The surface covered by this binder lay on a dodecin domain-containing protein, where a helix ran beside the strands of a sheet. The helix offered a row of acidic side chains, several valines lay between helix and sheet, and a strand exposed its backbone to hydrogen bonding.

Target sequence: MTAVKVVKVLGTSAESWDDAADEAVREASKTIDDIRGVEVEDQTAKVEDGEVTEYRATVEVAFPVHEEQHAQ

Starting binder, an 85-residue miniprotein: MSEEFDEDDEEWAEYFKERFEQLIEEHEELGEAVKKSKNPRAKEKYDRFQEILEAAKETDDKTILARLLVKGQVLARQIKALIES

The binder met this surface mainly with its third helix, with additional contacts from the first and second. Each round made substitutions in the incumbent, the best binder so far, and was judged against it. All structures and outcomes here came from prediction, and none was measured.

## Round 1

Phe16Tyr, Arg67Tyr and Val74Ala came first. Phe16 had grazed the target's Ile35 to Gly37, Arg67 had formed a salt bridge with its Asp22, and Val74 had touched its Trp17, Asp18, Val40 and Gln43.

The variant was expected to reduce affinity greatly, and it could not be placed reliably on the target. Losing the Arg67 charge was one plausible cause among the combined changes.

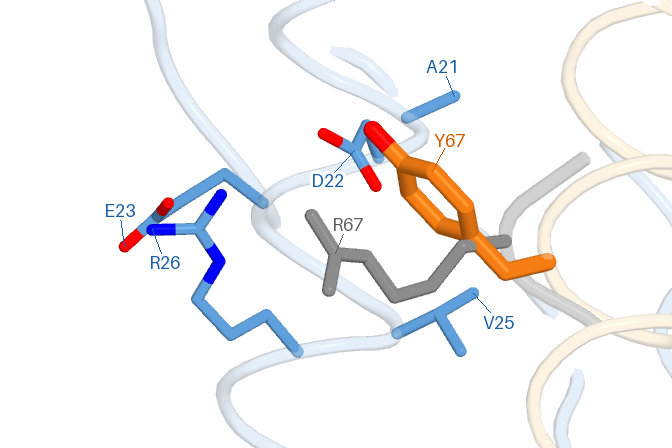
Arg67Tyr overlaid on the incumbent's pose near target Asp22, Val25 and Arg26, with the old side chain gray, the new one orange and target residues blue. Throughout, dashed lines are the polar contacts of just the one model drawn; the text follows the consensus of the predictions, so the two can differ.

## Round 2

Val74Leu enlarged the side chain beside target Trp17 and Val40, while Leu75Asn replaced a leucine resting against target Asp18.

A large loss of affinity was predicted. Leu74 reached target Ala21 but left Asp18, Asn75 found no lasting partner, and binder Lys71 lost its contacts with target Asp18 and Asp19. The pair seemed to loosen the hold on the acidic row.

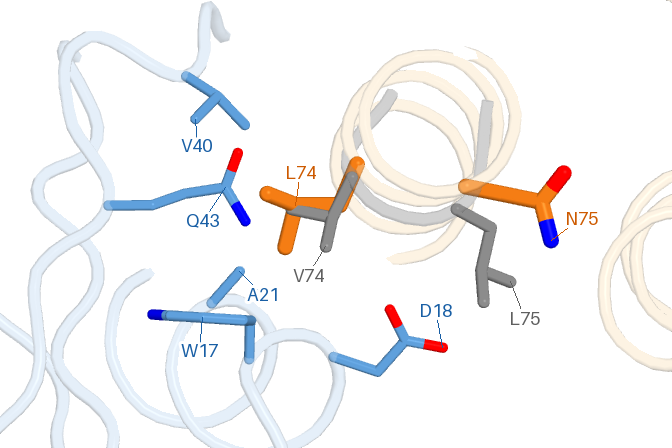
Val74Leu and Leu75Asn beside target Trp17, Asp18, Ala21 and Val40.

## Round 3

Ala66Gly removed a methyl group lying against target Val38, and Gln78Leu changed a neighbor of target Trp17.

Together they were expected to reduce affinity sharply. No dependable binding arrangement emerged. Glycine tends to destabilize helices and leucine cannot hydrogen-bond through its side chain, so either could have contributed.

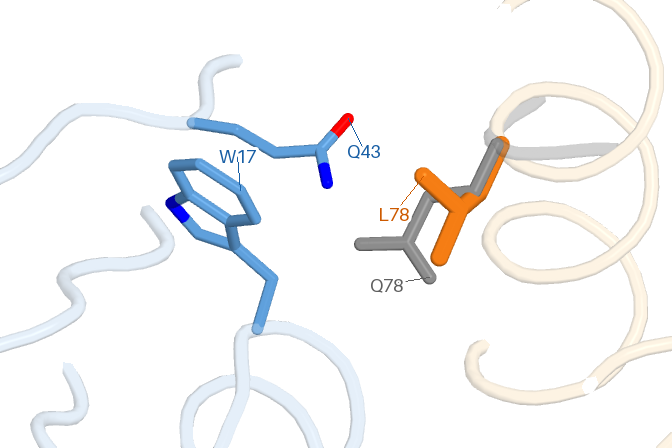
Gln78Leu overlaid on the incumbent's pose near target Trp17 and Gln43.

## Round 4

Val70Leu, Leu75Asn and Arg77Ile were combined. Val70 had nestled among the target's Ala21, Val25, Val38, Val40 and Val59. Leu75 had touched its Asp18, and Arg77 had hydrogen-bonded to its Val40 backbone.

Predicted affinity fell steeply, and the binder's position became uncertain. Leucine may have crowded the hollow that valine filled, although the accompanying substitutions also removed groups that made contacts.

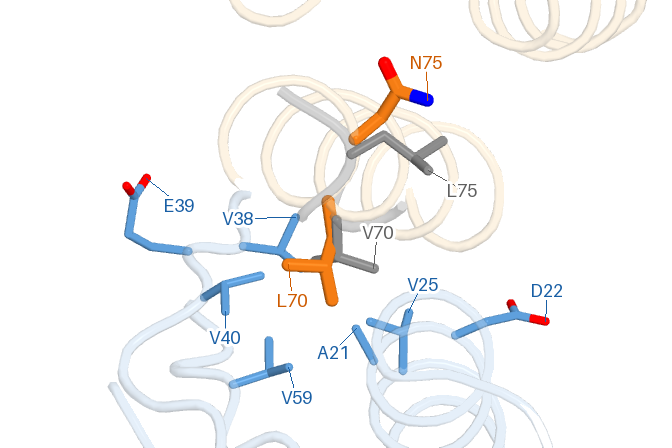
Val70Leu and Leu75Asn overlaid on the incumbent's pose, with target Ala21, Val25, Val38 and Val40.

## Round 5

Arg67Val, Leu69Thr, Val70Met and Leu75Asn all altered the third helix. The original residues had engaged, respectively, target Asp22, Val38, the valine-lined hollow and Asp18.

This set was expected to reduce affinity severely, and it yielded no trustworthy complex. Removing a salt bridge while reshaping the nonpolar center probably disturbed both kinds of complementarity.

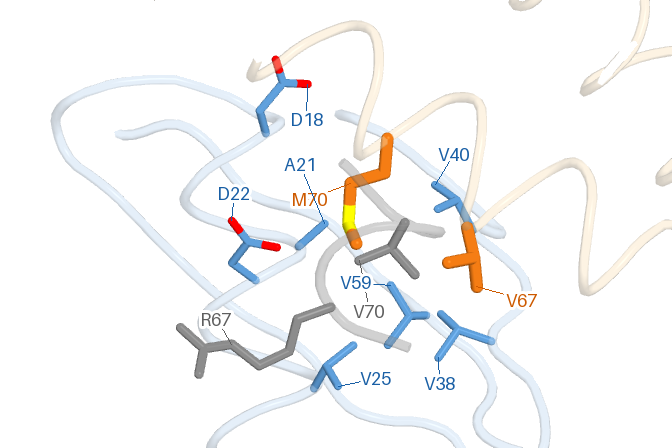
Val70Met and Arg67Val near target Asp22, Val25, Val38 and Val40.

## Round 6

Tyr15His and Phe16Leu changed residues facing target Gly37. With them came Lys71Val, at a salt bridge to target Asp19, and Gln73Phe, at hydrogen bonds to target Glu39 and the Val40 backbone.

The computed result was a major drop in affinity, with no well-defined docking. Valine and phenylalanine could not reproduce those polar interactions, a likely part of the explanation.

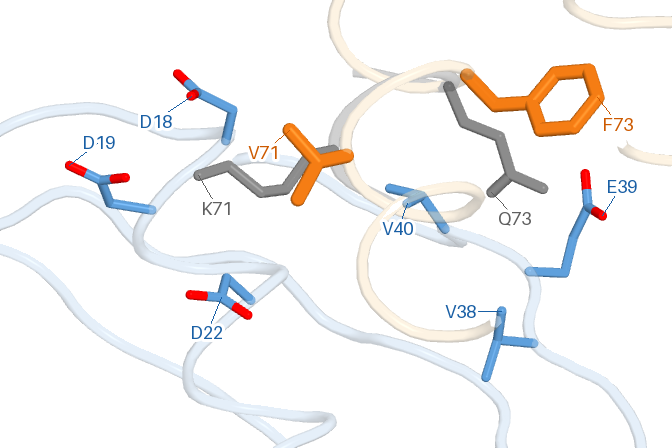
Gln73Phe and Lys71Val overlaid on the incumbent's pose near target Asp19, Glu39 and Val40.

## Round 7

Trp12Glu replaced a ring lying against target Arg36, and Val70Tyr changed the occupant of the nonpolar hollow.

The pair was expected to reduce affinity greatly. The modelled placement was unreliable, perhaps because tyrosine was too bulky for the hollow. Every larger residue tried at position 70 fared poorly, though none was tested alone.

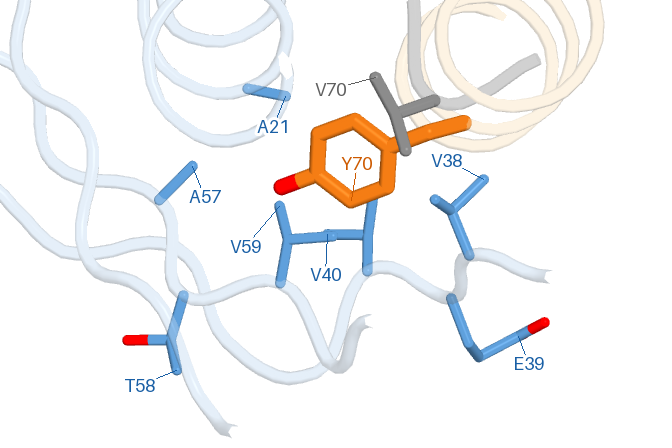
Val70Tyr overlaid on the incumbent's pose among target Ala21, Val38, Val40 and Val59.

## Round 8

Tyr15Gly, Leu69Phe and Val74Arg altered contacts with target Gly37, Val38 and the Trp17 region, respectively.

Much weaker binding was predicted, and no convincing complex formed in the model. A long, charged arginine may have fitted badly between target Trp17 and Val40, while glycine gave up the tyrosine's contact surface.

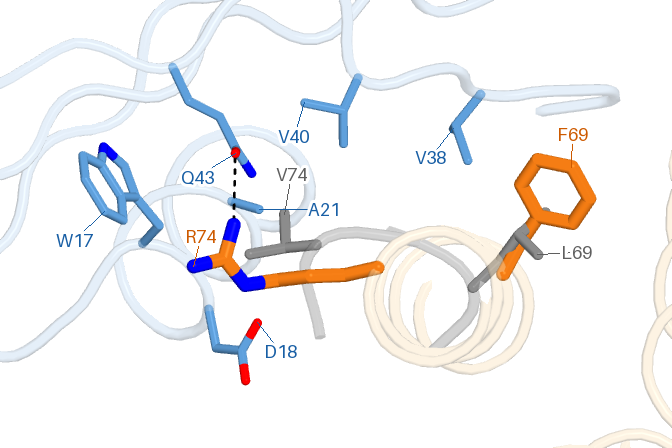
Val74Arg and Leu69Phe near target Trp17, Val38 and Val40.

## Round 9

Leu69Met changed a neighbor of target Val38. Gln73Gly removed the side chain that hydrogen-bonded to target Glu39 and the Val40 backbone.

These substitutions were expected to reduce affinity. Met69 still touched Val38, whereas Gly73 made no persistent contact, which pointed to the missing glutamine as the likelier cause.

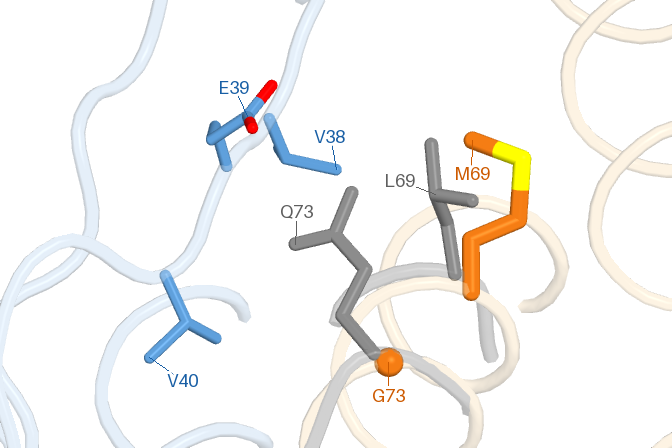
Gln73Gly and Leu69Met beside target Val38, Glu39 and Val40.

## Round 10

Arg48His replaced a second-helix residue bridged to target Asp18 and Asp19. Gln73Lys again changed the partner of target Glu39 and Val40.

Affinity was expected to stay about the same. His48 only brushed Asp18 and some packing along the third helix disappeared, but Lys73 formed a salt bridge with Glu39. Gains and losses may have balanced, and the incumbent was retained.

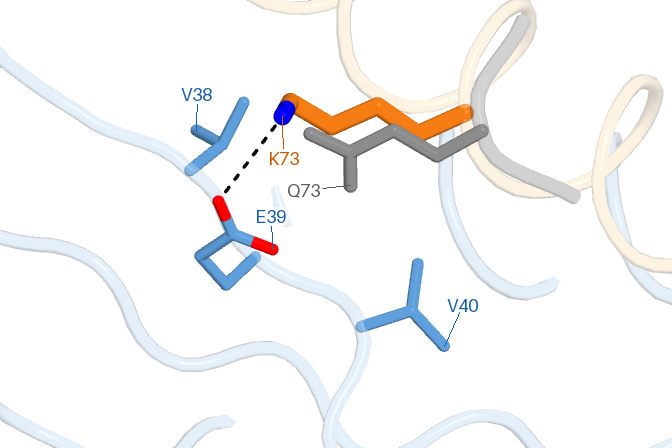
Gln73Lys facing target Val38, Glu39 and Val40.

## Round 11

Phe16Trp, Leu69Val, Gln73His and Gln78Met were introduced together. Phe16 had skimmed target Ile35 to Gly37, while the others had touched target Val38, Glu39 and Trp17, respectively.

The combination was expected to reduce affinity markedly. Trp16 spread over target Ile35 to Val38 and hydrogen-bonded to the Ile35 backbone, and Met78 kept the Trp17 contact. However, Val69 and His73 disengaged, and binder Ala66, Val70 and Val74 lost some packing. New contact at the margin apparently could not repay these central losses.

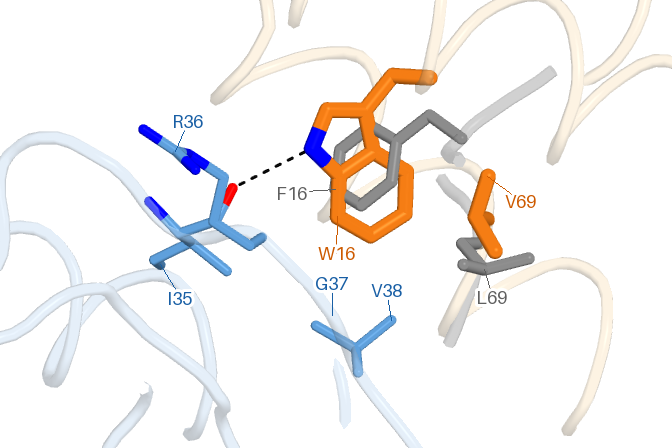
Phe16Trp and Leu69Val along target Ile35, Arg36, Gly37 and Val38.

## Round 12

Tyr15Glu replaced the ring over target Gly37, and Lys71Gln neutralized the side chain bridged to target Asp19.

Modelled affinity dropped sharply, leaving the binding geometry unresolved. Both substitutions made the binder more negative, which probably suited this acidic surface poorly.

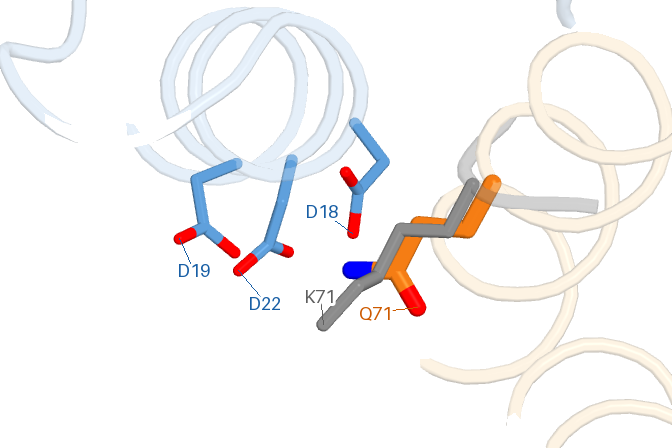
Lys71Gln overlaid on the incumbent's pose near target Asp18, Asp19 and Asp22.

## Round 13

Trp12Thr and Gln78Thr changed residues touching target Arg36 and Trp17, respectively. Lys45Asn and Asp47Lys changed second-helix positions without regular target contact.

The set was expected to enhance affinity and became the incumbent. Both threonines preserved the earlier contacts, and Thr78 and binder Arg77 gained hydrogen bonds to target Gln43. Asn45 and Lys47 stayed clear of the target. The new bonds offered a plausible reason, although no substitution was isolated.

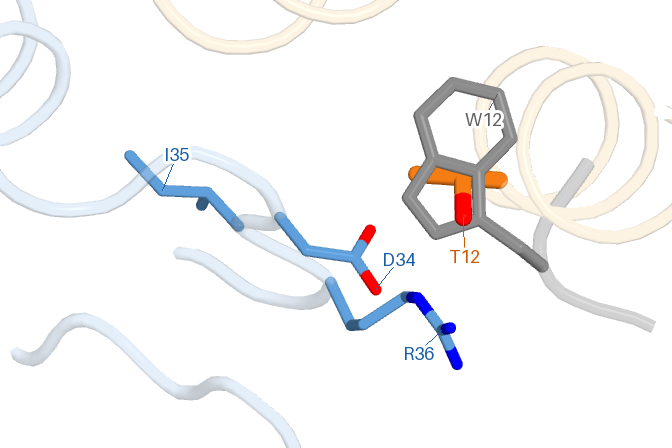
Trp12Thr beside target Asp34, Ile35 and Arg36.

## Round 14

Lys71Arg replaced a lysine now bridged to target Asp18 and Asp19. Val74Ala shortened the side chain against target Trp17, Asp18, Val40 and Gln43.

Stronger binding was predicted, and both substitutions were carried forward. Arg71 formed salt bridges with Asp18, Asp19 and also Asp22, its broad guanidinium group seemingly well matched to the clustered carboxylates. Ala74 retained only Trp17 and Asp18, and binder Arg77 traded its Gln43 hydrogen bond for packing. Alanine's acceptance here suggested that the other substitutions had driven the loss in round 1.

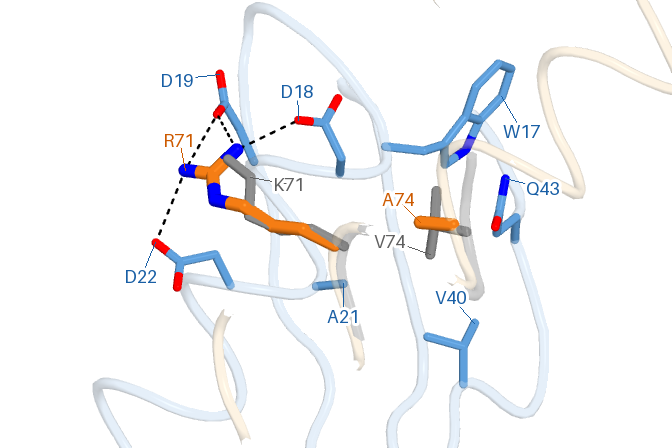
Lys71Arg and Val74Ala near target Trp17, Asp18, Asp19 and Asp22.

## Round 15

Ala42Val altered a position off the interface, and Thr63Leu one that just reached target Ser29. Arg77Lys replaced an arginine that by now touched target Gln43 and hydrogen-bonded to its Glu41 backbone.

These changes were expected to enhance affinity, giving a new incumbent. Leu63 settled against Ser29, Lys77 lay along target Val40 and Gln43, and Val42 remained uninvolved. Binder Tyr15 gained contact with target Gly37 and a hydrogen bond to the Val38 backbone, as binder Phe16 withdrew. The benefit may have come from this broader reseating.

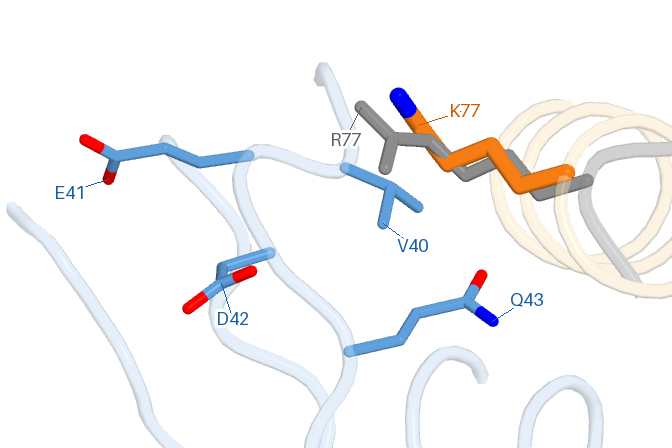
Arg77Lys beside target Val40, Glu41 and Gln43.

## Round 16

Met1Ser and Phe5Met changed the binder's N-terminal loop, where neither residue had consistently met the target.

Predicted affinity was essentially unchanged, so the incumbent stood. The replacements also stayed off the interface, which probably explained the indifference.

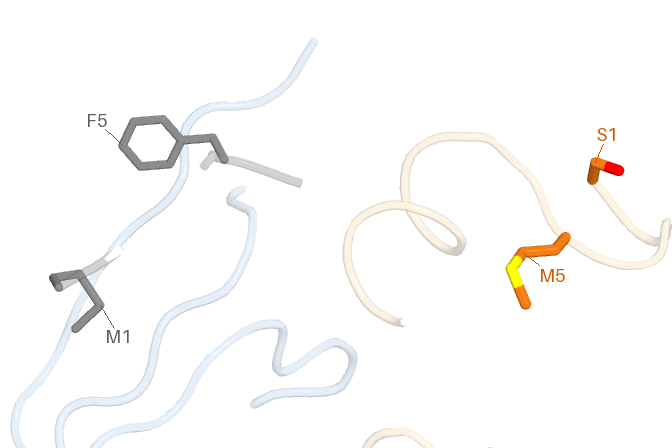
Met1Ser and Phe5Met, with the old binder overlaid on the new pose and no target residue near enough to draw.

## Round 17

Asp6Glu changed a loop residue away from the interface, Leu63Met the neighbor of target Ser29, and Arg71Tyr the partner of target Asp18, Asp19 and Asp22.

The variant was expected to reduce affinity greatly. Glu6 made no lasting contact, and Met63 added target Ile35, while binder Ala74 lost target Trp17. Tyr71 hydrogen-bonded to Asp19 and Asp22 but could form no salt bridges. As with valine and glutamine at this position, the missing charge seemed the likely liability.

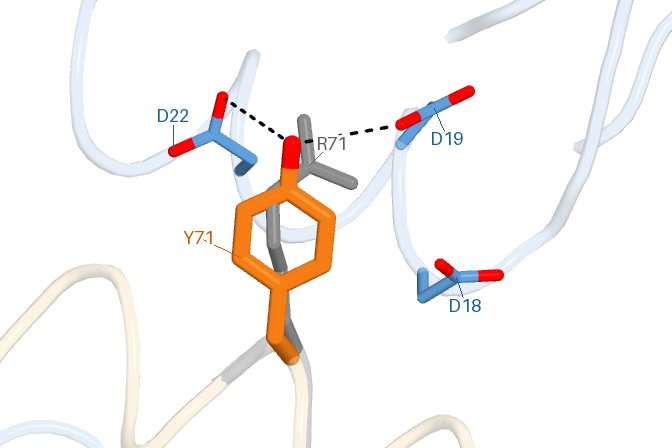
Arg71Tyr facing target Asp18, Asp19 and Asp22.

## The resulting design

The best design was that of round 15, which also carried the substitutions of rounds 13 and 14. It had a confidently modelled interface and was expected to bind far more strongly than the starting binder.

Final sequence: MSEEFDEDDEETAEYFKERFEQLIEEHEELGEAVKKSKNPRVKENYKRFQEILEAAKETDDKLILARLLVRGQALAKTIKALIES

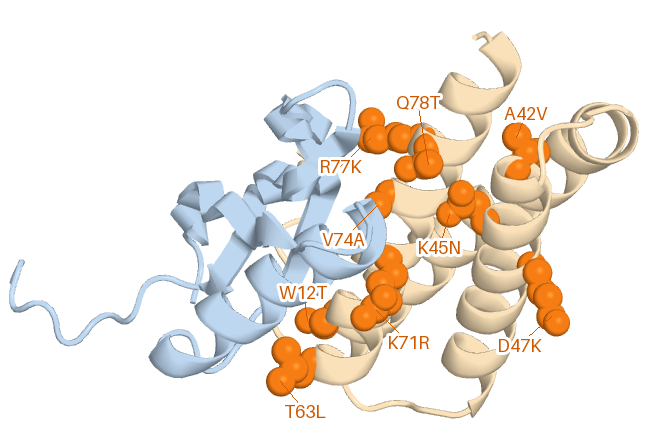
The final complex, with the target pale blue, the binder pale orange and side chains differing from the start as orange spheres.

The predictions favored a compact nonpolar center flanked by positive charge. Binder Val70 filled the target's valine-lined hollow, with Ala66 and Leu69 against target Val38. Arg71 spanned target Asp18, Asp19 and Asp22, supported by binder Arg48 and Arg67, while Lys62 paired with target Asp34.

Along the target's strand, the models favored Tyr15 and a long polar residue at binder position 73, with glutamine retained and lysine apparently tolerated. Near target Trp17 and Gln43, they favored a small residue at 74, leucine at 75, lysine at 77 and threonine at 78. Leu63 covered target Ser29.

Because substitutions always came in groups, the warnings remained inferences. The predictions argued against extra bulk at binder positions 70 and 74, loss of charge at 67 and 71, asparagine at 75, and glycine in the contacting helices.